Designing a minibinder against a DUF1093 domain-containing protein

How does a small protein grip a surface that offers so few large side chains to hold? This site, on a DUF1093 domain-containing protein from Enterococcaceae, combines a greasy, glycine-rich helix with a polar loop and neighbouring strands. A binder has to suit both nonpolar surface and exposed backbone, with charges close by.

The target sequence is: MKKLVGAIALLLLLFGGYKGYEYYDQTYKSQVAYAKVPEAVPPLTDTLDGSGEKVRGLKSYDYDLNFVTKDGKTIQLGYTISSENPTPFEPNSYVKAEVSQKRVTSGPTAIDENQVPEDVLTKLK

The starting 76-residue binder is: GNPPSYPEEELIRAFDAAFDAGARTFKEVIAELRKRGFPKVTRPEFDRLFDFVGFMRYLRFLRLLLHITMKYYILD

Co-folded model of the target and the binder:
């Protein structure tokens, strides 16, 4: 009985460990990426909580950005600017961020066009 | 970016406590957070911490499996 319990735990550990690594890789393993802010500024809307209810006093700009990594992969991710008086990104400007496959992990921060690698820039234009 | 709505460490503990109370769905966790004084977590921050705390709890479960494996399969 004890060996059977331990063997089951080992099988679950091996499977769970593999799925856990896969999740970590997709969610937290980040890399540098760049995006061009669209010309159209998204509408200013009420900030919503996790249930979809209004958070009083907060407004949001909800962006959907196409990030390009240095190796040429494109990753489409949402990013929301929220505050009492949010400032949108400058239209047609460039931003630098760290992204995983699932989310923006750092930034985005505005940068000059000349700071975007040339091969990335051609894919953003 | 976005300023945090609440201190992150307090939110993490509140999420963990919500899961300990048996909450599993977004709606259930939101209800628990409201009870604990965190009614205004924005959707992006909620989504991020739900996943983060969920993963931290997953790792704690894997640690338990390792303990059981060591105790009953390898060391026994």
């Amino acid at each position: 009985m004890k060996k059977l319990v331990g063997a089951i735990a080992l099988l679950l550990l091996l499977f769970g460990g593999y799925k856990g690594y896969e999740y970590y890789d997709q969610t937290y393993k980040s890399q540098v990426a760049y995006a061009k802010v669209p010309e159209a500024v998204p509408p200013l809307t009420d900030t919503l909580d996790g249930s979809g209810e209004k958070v009083r006093g907060l407004k949001s700009y909800d962006y959907d950005l196409n990030f390009v990594t240095k190796d040429g992969k494109t990753i489409q991710l949402g990013y929301t600017i929220s505050s009492e008086n949010p400032t949108p990104f400058e239209p047609n400007s460039y931003v630098k961020a760290e992204v995983s496959q699932k989310r923006v992990t750092s930034g985005p921060t505005a940068i000059d066009e000349n700071q975007v690698p040339e091969d990335v820039l051609t894919k953003l234009k | 970016g976005n300023p945090p709505s609440y201190p992150e460490e307090e939110l993490i503990r509140a999420f963990d406590a919500a899961f300990d109370a048996g909450a599993r769905t977004f709606k259930e966790v939101i209800a628990e957070l409201r009870k604990r004084g965190f009614p205004k977590v924005t959707r992006p921050e909620f989504d991020r911490l739900f996943d983060f705390v969920g993963f931290m709890r997953y790792l704690r479960f894997l640690r338990l499996l390792l303990h059981i494996t060591m105790k009953y399969y390898i060391l026994d």

All structures and binding outcomes here come from computation, not measurement. In the starting model, the binder's third helix lies along the target helix, while its second helix meets the target loop around G50. Each variant is compared with its parent, the best design so far, and substitutions carry forward only when it becomes the new parent. Residues belong to the binder unless identified as the target's.

What do G1->F and Y73->Q do to the strength of the complex? They are predicted to weaken it greatly. In the parent, G1 only grazes target Y79, while Y73, late in the third helix, rests against target G6, A7 and L10. Losing that ring may be costly, but the variant cannot be placed reliably, and neither substitution is tested alone.

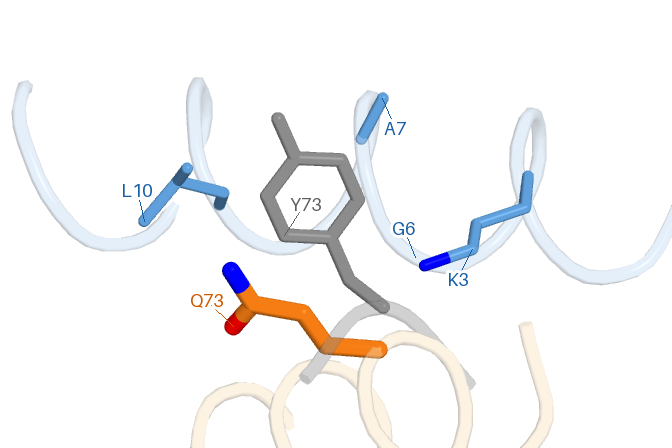
Y73->Q is laid onto the parent's pose near target K3, G6, A7 and L10, with the old side chain gray, the new orange and the target blue. Throughout, dashed lines are the polar contacts of just the one model drawn; some don't hold up in repeat predictions, and the text doesn't count them.

How would you characterise the impact of T42->P and P44->Q on the bound state? The modelled bound state is stabilised, and this variant becomes the parent. Loop position 42 still touches target T47. At the start of the third helix, P44 hardly reached target T80, whereas Q44 lies against target Y79 and T80 and hydrogen-bonds to the latter's backbone. The amide plausibly suits this strand, though proline may also help by stiffening the loop.

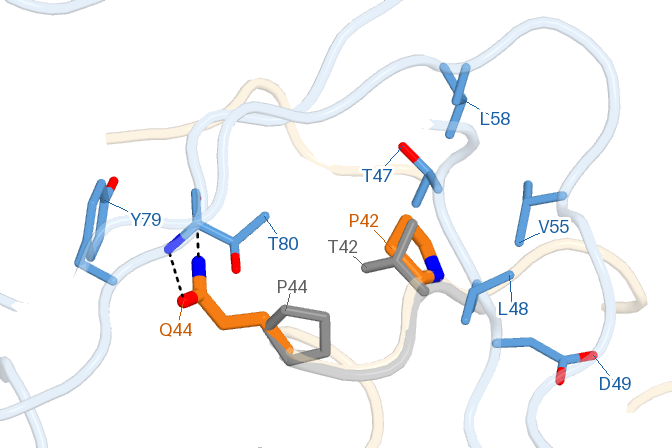
T42->P and P44->Q are shown with target T47, Y79 and T80.

Is the V41->W variant's binding stronger or weaker? Weaker, by prediction. Both side chains only skim the target loop, and N2 loses its contacts with target T80, I81 and S82. The bulky ring may disturb the binder's nearby structure.

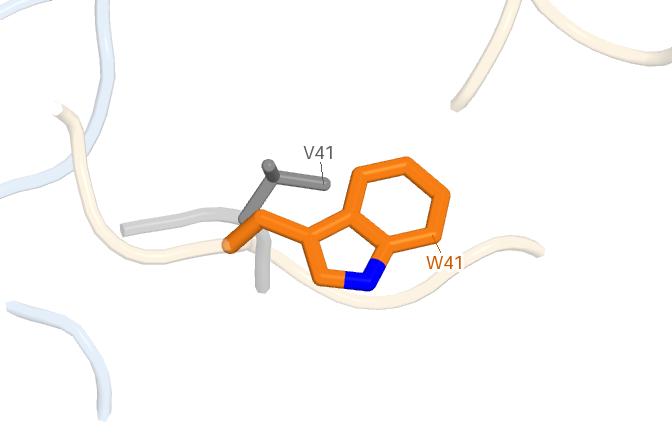
V41->W is shown with no target residue close enough to draw.

Can you explain what F46->Y and L66->Y do to binding? They leave predicted binding about unchanged. These third-helix positions still contact target G50 and L13, respectively. R34 gains a hydrogen bond to target S51, without evident benefit.

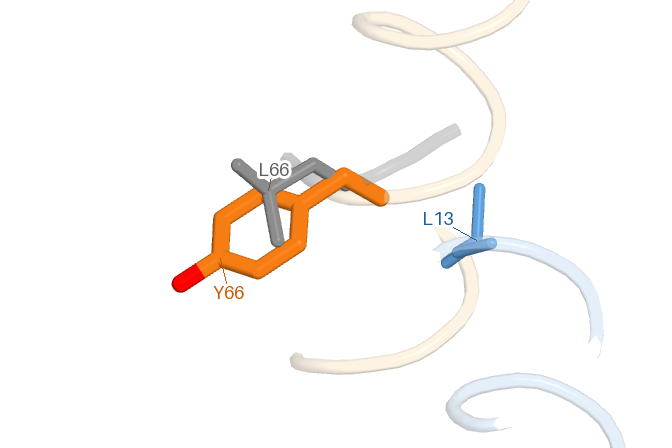
L66->Y is shown beside target L13.

What do F26->H and R43->K do to the strength of the complex? They strengthen it in the model, and both carry forward. F26, in the second helix, scarcely met target G50, and H26 has no lasting contact. Like arginine, K43 touches target D49 and G50 and pairs backbone to backbone with target L48. R34 gains the bond to target S51, but so it did in the previous variant, so the contacts do not explain the gain.

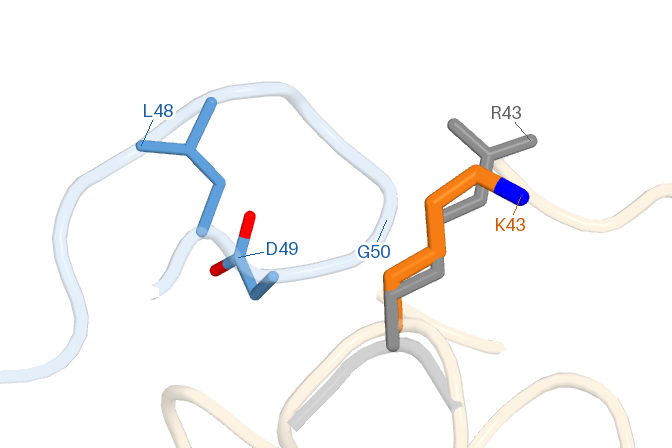
R43->K is shown with target L48, D49 and G50.

How do K40->E and R48->M affect the bound state? Its computed stability is essentially unaltered. Loop residue 40 keeps its contact with target V55 and adds a salt bridge to target R56 and a hydrogen bond to that residue's backbone. Position 48 stays at the fringe of target R103. D51 loses its salt bridge to target K102, perhaps offsetting the additions.

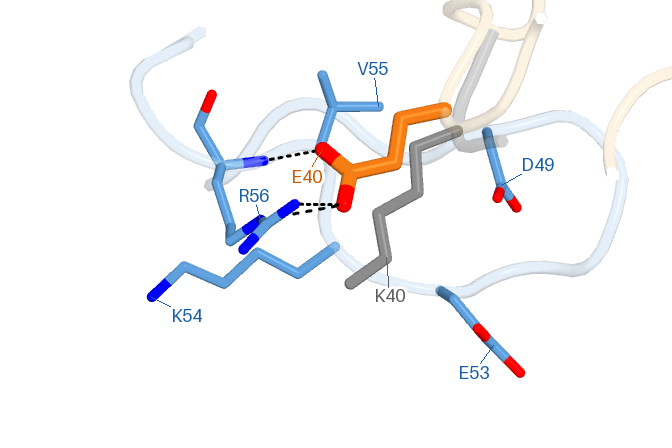
K40->E is shown with target E53, V55 and R56.

Which word fits the L65->Y variant's binding, stronger or weaker? Neither; the prediction is about equal. Tyrosine preserves leucine's contact with L13 in the target helix and also reaches target A9, hydrogen-bonding to its backbone. An added bond need not help, since its partners must give up bonds to water.

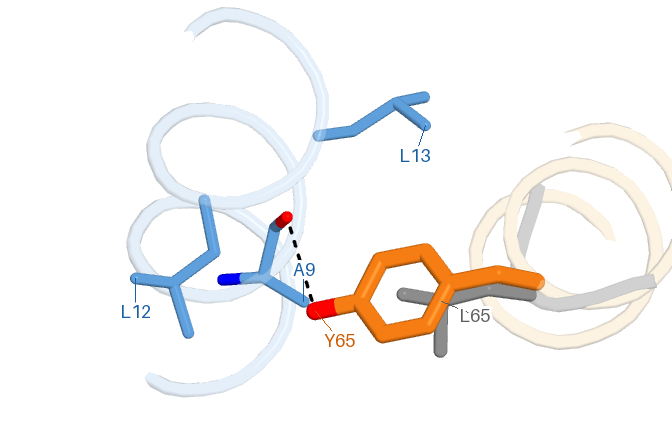
L65->Y is shown with target A9, L12 and L13.

What happens to binding with D51->E and F55->V? It is predicted to be severely impaired. In the third helix, F55 spreads across target G20, Y23, Y24 and Y28, whereas valine just brushes target Y28. E51 retains the salt bridge to target R103 but not to target K102. That bridge was lost earlier without a net penalty, so the missing ring is the likelier cause: a glycine among tyrosines leaves room for an aromatic partner.

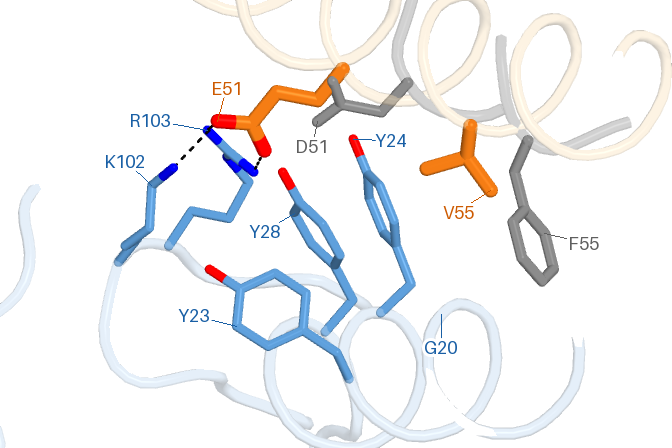
D51->E and F55->V are shown with target G20, Y23, Y24, Y28, K102 and R103.

What do V41->R and P42->N do to the strength of the complex? They weaken the modelled complex. Position 41 remains marginal to the interface, and N42 trades proline's contact with target T47 for glancing encounters. N2 again loses bonds to the target strand, suggesting that this loop helps position the binder's N terminus.

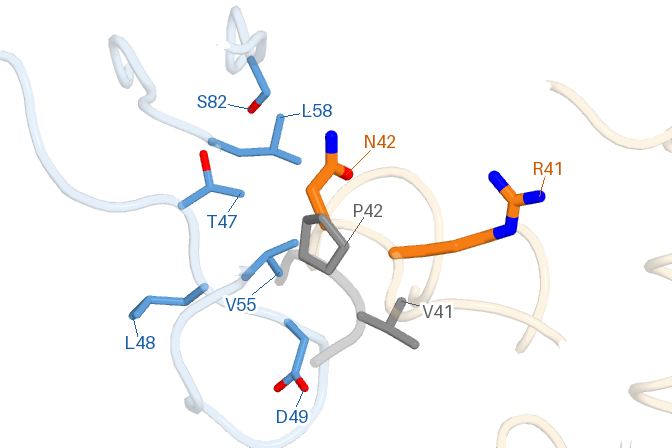
V41->R and P42->N are shown with target T47, L48, D49 and V55.

How would you describe the effect of Q44->T on the bound state? It is destabilised, according to the prediction. Threonine gives up glutamine's close contact with target Y79 and T80, including the backbone hydrogen bond, and D51 loses target K102. Threonine is polar too, but apparently too short to reach the strand.

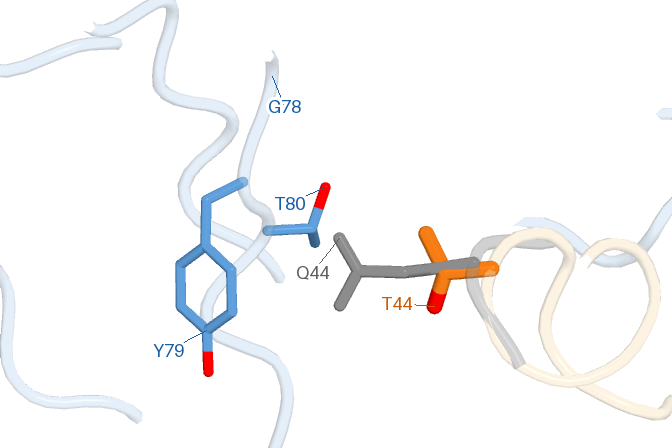
Q44->T is shown with target G78, Y79 and T80.

Stronger or weaker: what would you expect from P3->L with I30->N? Predicted binding is far weaker. P3 touched target S83, and I30, in the second helix, covered target G50 and S51. Neither replacement holds a steady contact, the binder shifts, and N2 loses its hydrogen bonds to the strand. Small, polar asparagine is probably a poor cover for the loop, although L3 may share the blame.

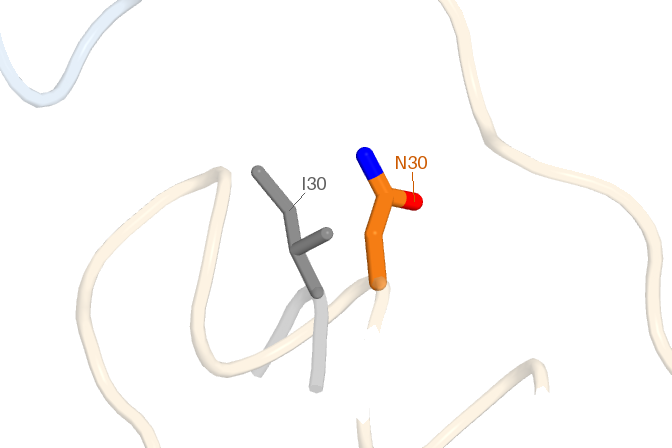
I30->N is shown with the parent laid onto the variant's pose and no target residue close enough to draw.

Can you explain what I30->M does to binding? It greatly enhances predicted binding, and this variant becomes the parent. Methionine keeps isoleucine's contacts with target G50 and S51 and extends to target D49. Its long, flexible, nonpolar chain plausibly fits over the loop backbone better than a branched one. Elsewhere, K40 bonds to the backbone of target R56 and F46 meets target G50, while P3 and K43 give up contacts.

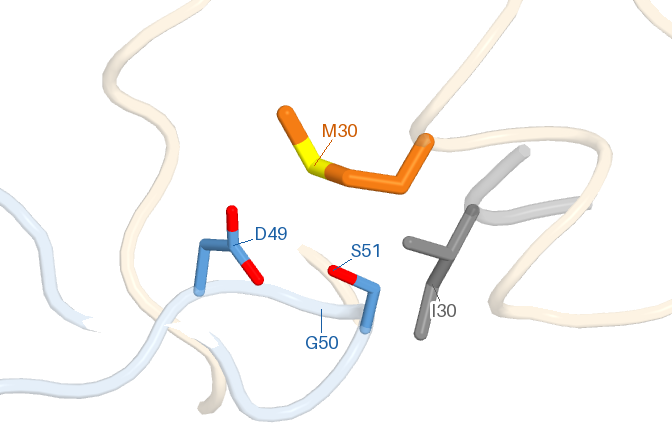
I30->M is shown with target D49, G50 and S51.

What do M30->Q and R48->Y do to the strength of the complex? They lower its computed strength. Q30 still touches target D49 and S51 and bonds to the backbone of target G50, while Y48 keeps target R103 and adds target Y28. However, K40 and D51 lose their bonds to target R56 and K102, respectively. The loop may prefer nonpolar cover, but the paired change leaves that uncertain.

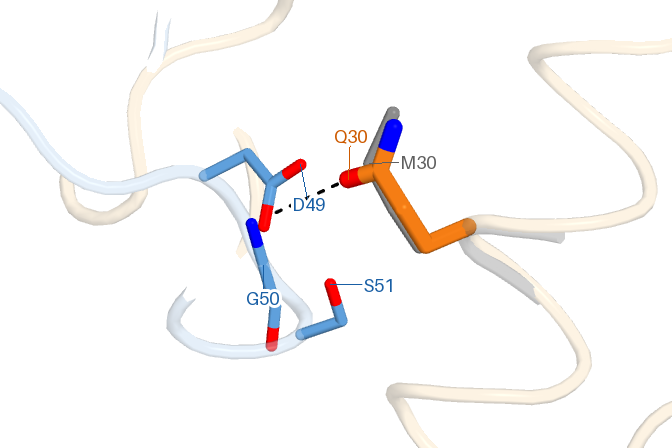
M30->Q is shown with target D49, G50 and S51.

How would you characterise the impact of R34->S and F55->P? The modelled bound state is strongly destabilised. Serine loses arginine's salt bridge to target D49 and hydrogen bond to target S51. Of phenylalanine's partners, proline retains only target Y24, and it may also distort the third helix. Either substitution could account for the damage.

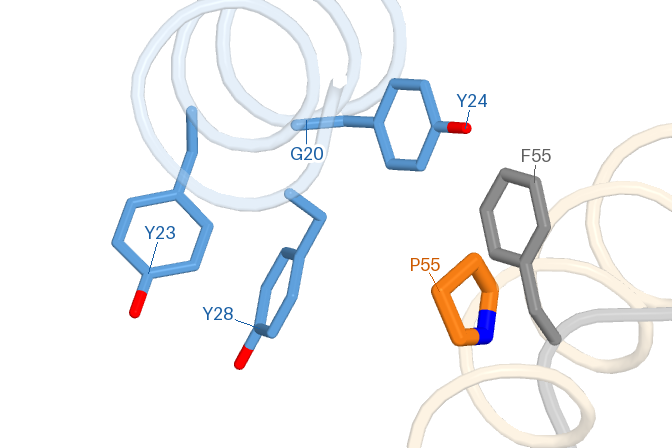
F55->P is shown with target G20, Y23, Y24 and Y28.

Is binding stronger or weaker with P3->N and R48->Q? Neither; it is predicted to be about equal. P3 now only skirts target S82, so little is lost when asparagine makes no stable contact. Q48 loosens arginine's contact with target R103, N2 no longer rests against target S82, and D51 loses target K102. These contacts seem dispensable here.

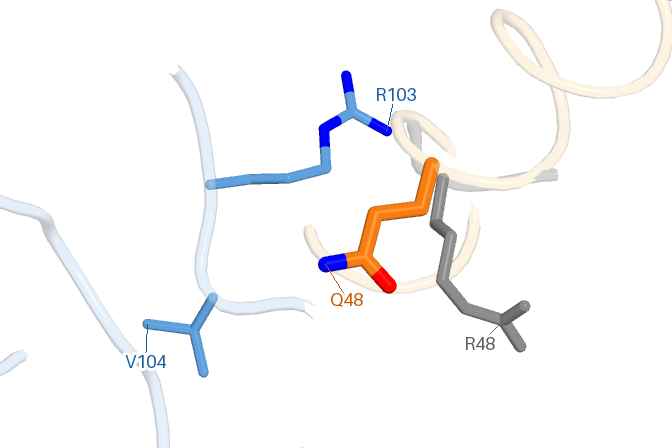
R48->Q is shown with target R103 and V104.

What do L66->R and Y72->F do to binding? They leave it much the same in the model. R66 largely surrenders leucine's contact with target L13, while F72 sits more closely against target K2 than tyrosine did. L62 and L65 gain contacts along the target helix as T69 and D76 lose some, suggesting that this stretch can redistribute its grip.

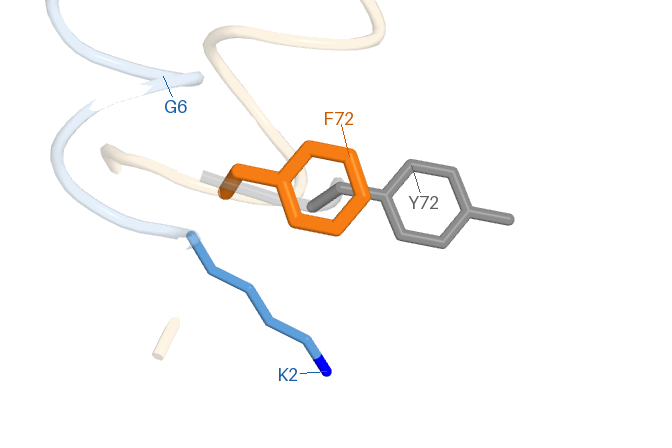
Y72->F is shown with target K2 and G6.

What do V41->P and L65->P do to the strength of the complex? They are expected to weaken it sharply. In the parent, V41 grazes target D49 and G50, and L65 leans on target L13. The variant yields no trustworthy arrangement to compare. Proline lacks the backbone hydrogen-bond donor that a helix needs, so P65 is suspect, though P41 may contribute.

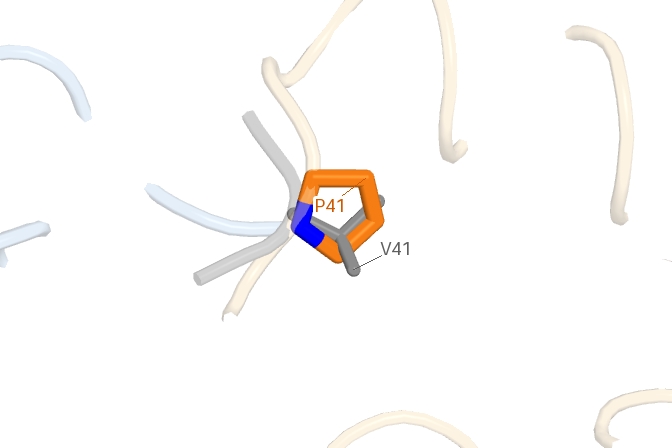
V41->P is laid onto the parent's pose, with no target residue close enough to draw.

The best design overall carries F26->H, I30->M, T42->P, R43->K and P44->Q. It is predicted to bind far better than the start, with a confidently modelled interface.

Its sequence is: GNPPSYPEEELIRAFDAAFDAGARTHKEVMAELRKRGFPKVPKQEFDRLFDFVGFMRYLRFLRLLLHITMKYYILD

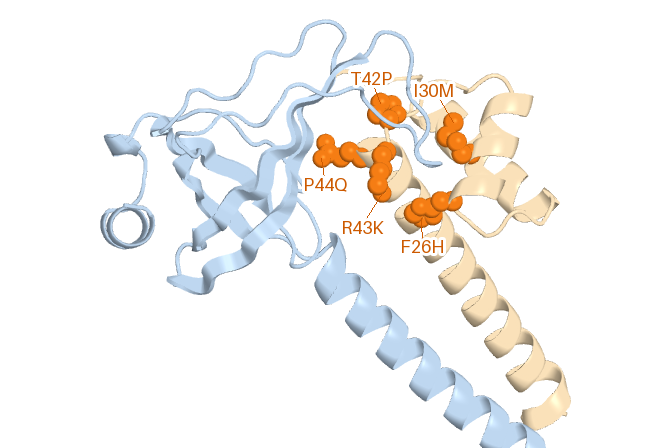
The whole final complex is shown with the target pale blue, the binder pale orange and side chains that differ from the start as orange spheres.

So what does this target want? Over the target loop from D49 to S51, the predictions favor a long, flexible, nonpolar side chain at binder position 30, with methionine the clearest single gain. They favor glutamine at 44, long enough to bond to the backbone of target T80. Paired substitutions suggest keeping arginine at 34 for target D49 and an aromatic ring at 55 among the target's tyrosines, and more tentatively tyrosine at 73. The best model also has N2 bonded to the target strand, the backbone of K43 paired with target L48, and acidic D51 facing target K102 and R103.

Positions 48, 65, 66 and 72 tolerate some change. The predictions argue against bulky residues at 41, short side chains at 44 and, less directly, polar ones at 30 and prolines in the body of the third helix. They do not reliably reward an extra hydrogen bond or salt bridge, so each should be weighed against what the rest of the interface loses.